# Nanobody mutations at a helical site on a probable GTP pyrophosphokinase

A phenylalanine in the first helix marked the binding site on the target, a probable GTP pyrophosphokinase from Rhodobacterales. The binder was a 113-residue nanobody. All structures were predicted and all binding outcomes were computed from them, not measured.

Target sequence: MGQIGKAFELALAAHAGQSDRAGAPYIGHVARVAASIPDGPDAETAQVVALLHDVVEDTDVTLETIEREFGPGIAATVDALTHREDEPPEDYHARIKADPLAITVKCADLEDNSDPARLAVLPDVTRKRLEQKYAATRAALEE

Starting nanobody: DVQLVESGGGLVQPGGSLRLSCAASESTISDYIMAWYRQGPGEQRELVAVILDDGSTIYADSVKGRFTISRDNAKNMVYLLMSNLRPEDTAVYYCNRLAGGPWGQGTQVTVSS

Predicted structure:
């Protein structure tokens, strides 16, 4: 099984029963992020990371499992995308900026999260808070 | 309780083309992420292509540039257009929802000279 297929199956199992903020299955967000990765020499690896980018943060999947199944490079990029408990936002953004592949995936992640159609179904208070958060994150990554 | 029936497989020479069809019944599939899988002799079933409810697509590396997944929500259909077929594409092909239910019978594709 190719790495993209393996990552999809792992993400499907790990995110089973999880929903996004609008109540849709969480795997949909993960799949859209992977689908939006630009073509290029690193596109396949970026798509694998995109499929895995929330499994450590939001599920019981460990970085050790990612390293074993996909190798240390992919595991390191997933680690860079995994926000740690009590980590200041500036430290988290610095880890992403140190890894060009993490930047690519995080930008795709932000684009999916910022989709006006997906934000429009949220309560106004939540929508405005998220819009401000995503704009701040985008600005931080562009520095 | 979505029922899916795969069709369009057959014997084809290397370099040839086939179009697989997946007909859904009992339930509408327009809101689902749909996928094609395949299982070669002695192999595990593997993901080939994904189509999201918004029409965005993702492909396994082994088929990128050669296969095209598409959907027709009005007809409740998903398709896989396979071009430039190779012997290693020989498999039973299955359609399913990405977070899937029961598997259908599949459709056999055989690429042989």
């Amino acid at each position: 099984m190719g790495q993209i297929g393996k990552a999809f199956e792992l993400a499907l199992a790990a995110h089973a029963g999880q929903s996004d903020r609008a109540g849709a299955p969480y795997i949909g967000h993960v799949a859209r992020v992977a689908a939006s990765i630009p073509d290029g020499p690193d596109a396949e690896t970026a798509q694998v990371v995109a499929l895995l980018h929330d499994v450590v943060e939001d599920t019981d999947v460990t970085l050790e499992t990612i390293e074993r199944e996909f190798g240390p490079g992919i595991a390191a990029t997933v680690d860079a995308l995994t926000h740690r408990e009590d980590e200041p936002p500036e430290d988290y953004h610095a880890r992403i900026k140190a890894d060009p592949l993490a930047i690519t995936v995080k930008c795709a992640d932000l684009e999916d999260n910022s989709d006006p159609a997906r934000l429009a179904v949220l309560p106004d208070v939540t929508r405005k808070r998220l819009e401000q958060k995503y704009a701040a994150t985008r600005a931080a990554l562009e520095e | 309780d979505v029922q899916l029936v795969e069709s369009g497989g057959g014997l084809v020479q290397p370099g040839g083309s086939l179009r697989l069809s997946c007909a859904a019944s009992e339930s509408t599939i327009s809101d689902y992420i749909m996928a094609w899988y395949r299982q070669g002799p002695g192999e595990q079933r593997e993901l080939v292509a994904v189509i999201l409810d918004d029409g965005s697509t993702i492909y396994a590396d082994s088929v990128k540039g050669r296969f095209t997944i598409s959907r027709d929500n009005a007809k409740n259909m998903v398709y896989l257009l396979m071009s430039n077929l190779r012997p290693e594409d020989t498999a039973v092909y299955y359609c399913n929802r990405l977070a899937g239910g029961p598997w259908g019978q599949g459709t056999q594709v055989t690429v042989s000279s």

Numbering was sequential along each chain rather than by an antibody scheme. Initially, the binder's L47, V50, I58 and L98 surrounded that phenylalanine, target F8. Binder L52 lay against target A31 and R32, and binder Y37 hydrogen-bonded to target E9. Each candidate carried mutations in the binder and was compared with the baseline, the best design up to that point.

## L98V+A99G

L98V+A99G appeared beneficial to predicted binding and became the baseline. In CDR3, the smaller V98 retained leucine's packing on target F8 and L12, while position 99 still only grazed L12. The framework lost contacts with target M1 and Q47, so the contacts did not explain the gain.

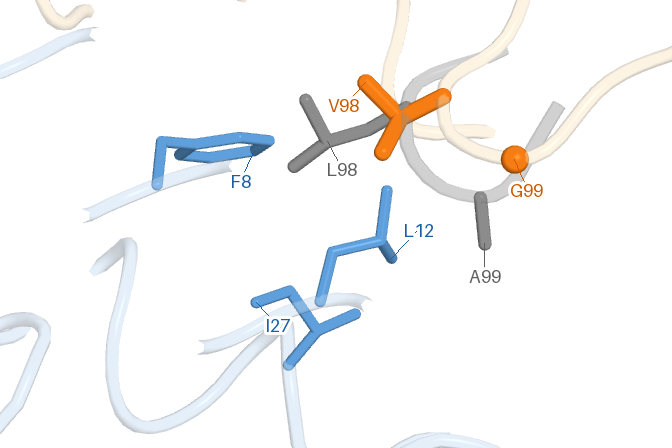
L98V+A99G near target F8, L12 and I27, with old side chains in gray, new ones in orange and target residues in blue. Only one of the repeated predictions is pictured each time, with dashes for its possible hydrogen bonds; the text goes by what most predictions agree on, which may be fewer bonds.

## T57A+I58L+G99D

Introducing T57A+I58L+G99D raised predicted affinity greatly, and all three were carried forward. In CDR2, L58 added target A34 to its contacts with A31 and A35, while A57 only brushed A35. Binder D99 had no stable partner, and framework D61 reached target I4. Fuller coverage of the alanine patch may have helped, although no mutation was isolated.

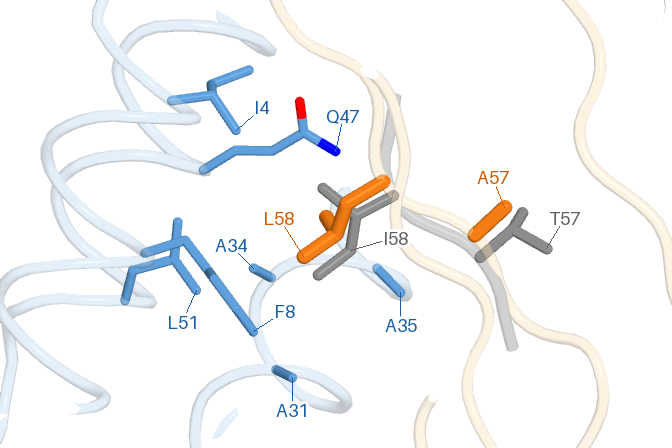
I58L and T57A near target A31, A34 and A35.

## L52D+S56G

With L52D+S56G, the result was a steep decline in predicted binding. Binder D52 kept contact with target R32 but lost the nonpolar contact with A31, and G56 stayed at the edge of A35. New packing by binder I33 on target G28 and binder L58 on target Q47 evidently did not compensate.

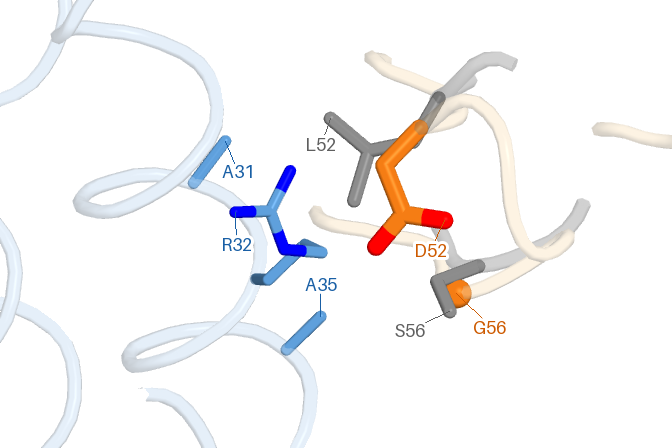
L52D and S56G beside target A31, R32 and A35.

## L52D+G100P

L52D+G100P appeared detrimental to predicted binding. Binder D52 again lost target A31, although this time it formed a salt bridge with R32. Binder Y37 hydrogen-bonded to target E9, and P100 in CDR3 made no lasting contact. These polar gains were not enough to improve the design.

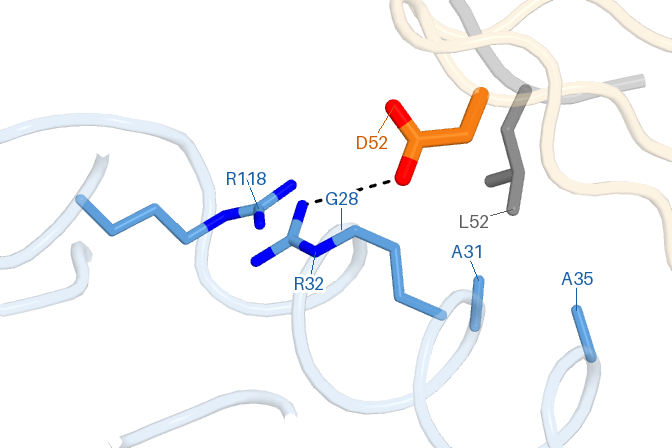
L52D near target A31 and R32.

## L52D+S56G+G100P

Introducing L52D+S56G+G100P raised predicted affinity, making this candidate the baseline. Binder D52 still packed on target R32 without A31, but the neighboring D53 now formed a salt bridge with R32. Binder Y37 both packed on and hydrogen-bonded to target E9.

Since both pairs had lost ground, S56G and G100P seemed to help jointly in this background. Neither made substantial contact, suggesting an effect on loop shape: glycine permits unusual backbone angles, and proline restricts them.

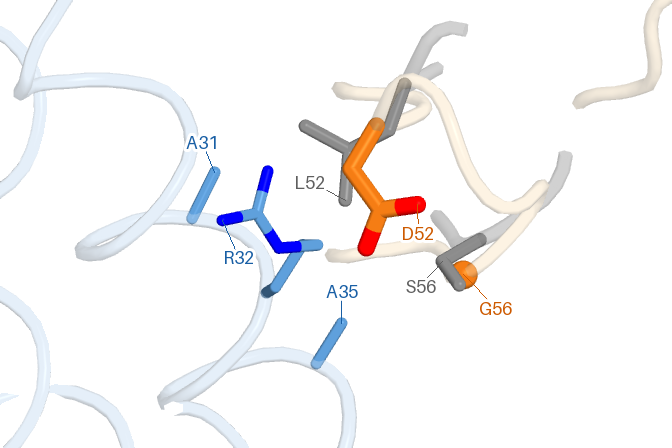
L52D and S56G with target A31, R32 and A35.

## Y59K+V98R

Y59K+V98R brought a decline in predicted binding. Binder position 59 remained marginal to target I4, and R98 packed on target F8 and L12 as valine had. The contacts gave no clear cause, though a charge beside these hydrophobic residues may have been costly.

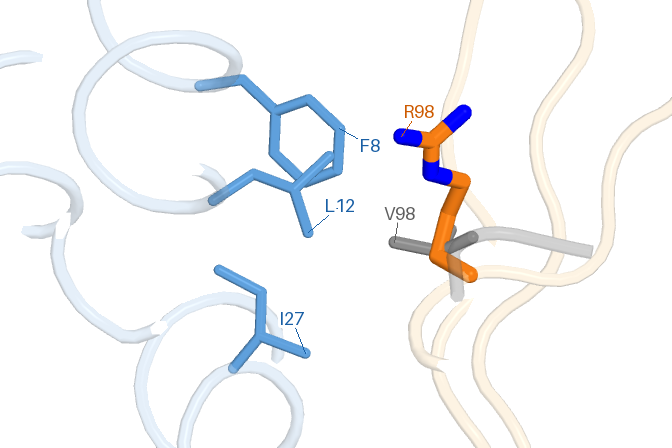
V98R beside target F8, L12 and I27.

## D52T+D54E

D52T+D54E appeared beneficial to predicted binding and was adopted as the baseline. Binder T52 recovered target A31 while keeping R32, plausibly through its methyl group. The longer E54 retained the salt bridge to target R118 and added packing on R32, although it lay near the like charge of target D112 as well as D115. Either mutation could have contributed.

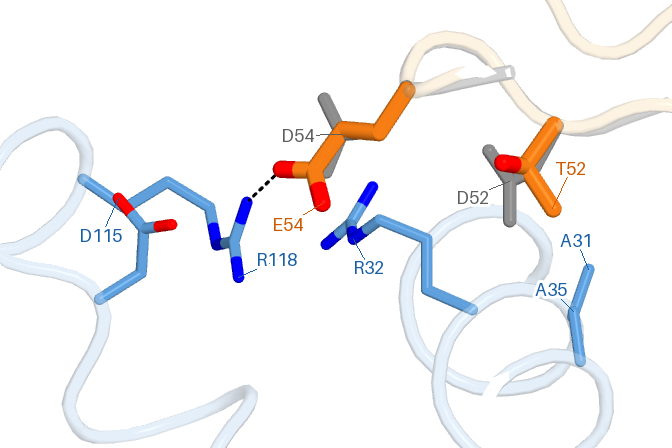
D54E and D52T among target A31, R32, D115 and R118.

## T52D+D53T+V98I

Introducing T52D+D53T+V98I lowered predicted affinity. Binder position 52 gave up target A31, and neutral T53 lost the salt bridge to R32. Binder I98 preserved packing on target F8 and L12, while L58 traded target A35 for I4 and L51. The CDR2 changes therefore seemed the likelier cause.

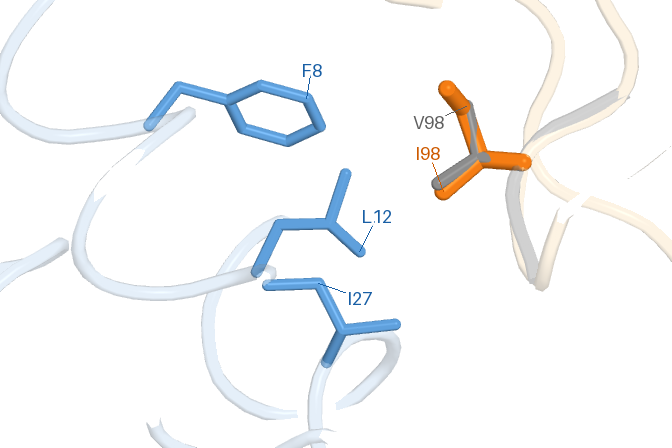
V98I next to target F8, L12 and I27.

## T52R+A57G

T52R+A57G produced a large decline in predicted binding. Binder R52 left target A31 and R32 for A35 and S36, and G57 lost its faint contact with A35. The salt bridge from binder D53 to target R32 also disappeared. A long, positive side chain probably fitted poorly beside the target's arginine.

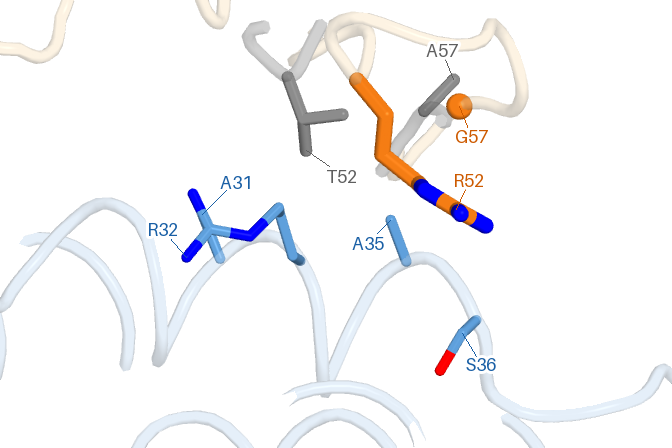
T52R and A57G near target A31, R32, A35 and S36.

## I33V+A57I

I33V+A57I appeared inconsequential for predicted binding and was not retained. In CDR1, the shorter V33 kept target A31 but lost I27 and G28, while binder V98 picked up I27, perhaps compensating. Binder I57, despite its bulk, still only skimmed target A35.

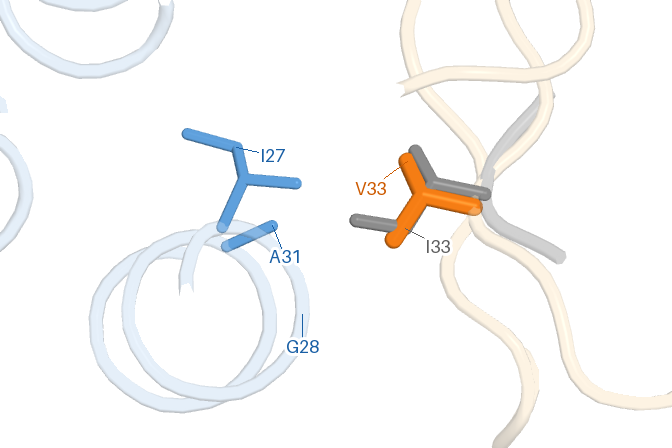
I33V beside target I27, G28 and A31.

## I33S+D53Y+G56M

Introducing I33S+D53Y+G56M lowered predicted affinity. The small, polar S33 kept only a trace of contact with target G28, and Y53 could not reproduce the salt bridge to target R32. Binder E54 paired with R32 instead, and M56 packed on target R32, A35 and S36, but these gains apparently fell short.

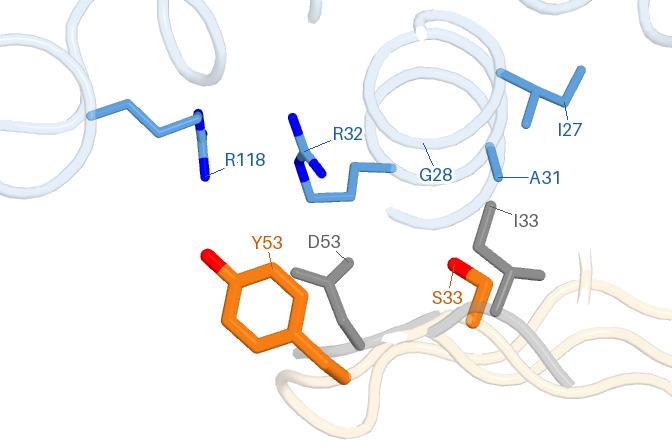
I33S and D53Y near target I27, G28, A31, R32 and R118.

## T52L+A57T+V98L

Restoring three starting residues with T52L+A57T+V98L led to a decline in predicted binding. Binder L52 covered target A31 and R32 as threonine had, but binder D53 lost its salt bridge. Binder L98 held target F8 without L12, and T57 remained peripheral. The larger side chains may have displaced the loops.

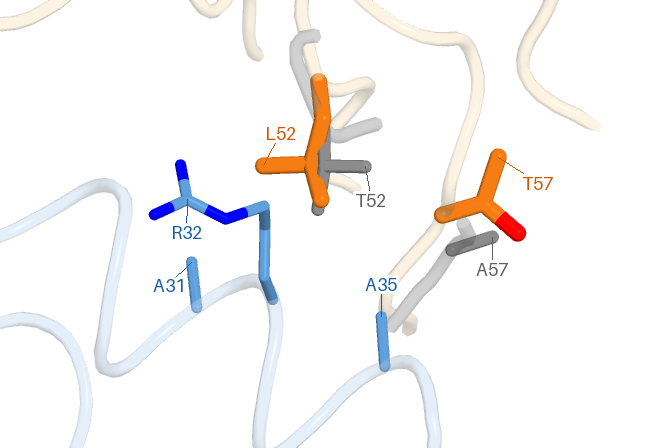
T52L and A57T beside target A31, R32 and A35.

## G56S+A57T+V98L

G56S+A57T+V98L appeared detrimental to predicted binding. Binder S56 and T57 only grazed target A35, and binder L58 shifted from A35 to target I4 and L51. Binder L98 again missed target L12, although it had reached it in the starting design. The shared A57T+V98L pair may thus have suited the remodeled loops poorly.

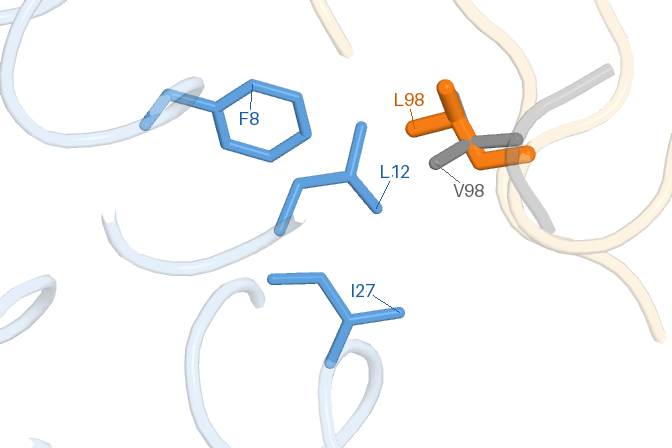
V98L with target F8, L12 and I27.

## V50I+T52S+L58A

Introducing V50I+T52S+L58A lowered predicted affinity sharply. In CDR2, I50 kept target F8, but S52, lacking threonine's methyl group, lost target A31. Binder A58 lost target A34 and A35 and scarcely reached Q47. Shortening both side chains probably left the alanine patch underpacked.

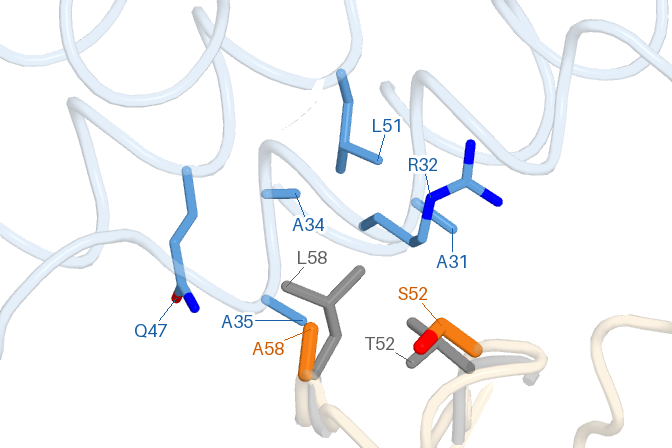
L58A and T52S near target A31, R32, A34, A35 and Q47.

## E54Y+L58V

E54Y+L58V gave essentially no shift in predicted binding, and the baseline stood. Binder Y54 gave up the salt bridge to target R118 but kept R32 and replaced the like-charge approach to D115 with a hydrogen bond. Binder V58 lost target Q47 while still covering A34 and A35. Gains and losses may have balanced.

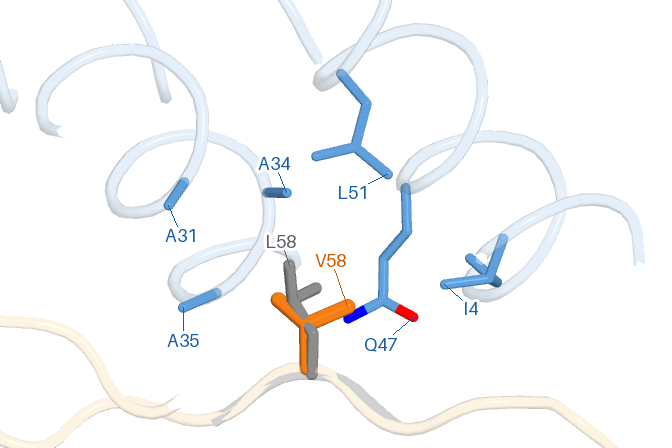
L58V near target A34, A35 and Q47.

## Final design and the target's preferences

The best design was the baseline established by D52T+D54E. Relative to the start, it carried L52T+D54E+S56G+T57A+I58L+L98V+A99D+G100P. Its predicted binding was far better, and its interface was modeled with confidence.

Final nanobody: DVQLVESGGGLVQPGGSLRLSCAASESTISDYIMAWYRQGPGEQRELVAVITDEGGALYADSVKGRFTISRDNAKNMVYLLMSNLRPEDTAVYYCNRVDPGPWGQGTQVTVSS

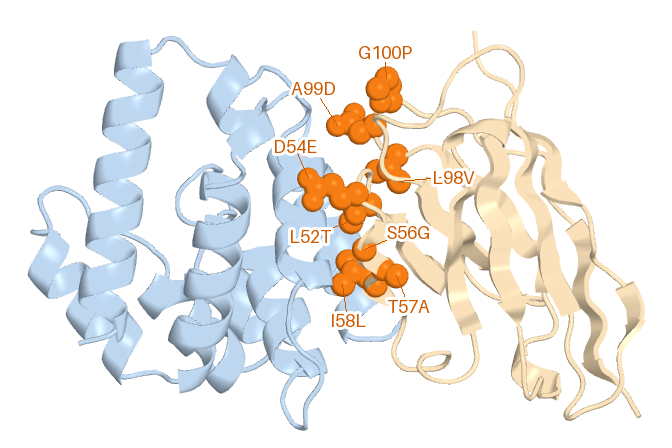
The final complex, with the target in pale blue, the binder in pale orange and side chains that differ from the start as orange spheres.

The predictions favored nonpolar coverage of two target helices. Binder L47, V50 and V98 enclosed target F8, with V98 also reaching L12. Target A31, A34 and A35 were best served by compact threonine at binder position 52, leucine or valine at 58, and isoleucine or valine at 33.

Among polar contacts, the predictions favored binder D53 paired with target R32 and binder Y37 hydrogen-bonded to target E9. Binder position 54 accepted glutamate or tyrosine, and G56 and P100 were favored together.

Although mutations were never tested singly, the predictions argued against arginine at binder positions 52 or 98, against trimming 33, 52 or 58 to serine or alanine, and against changes that broke the salt bridge between binder D53 and target R32.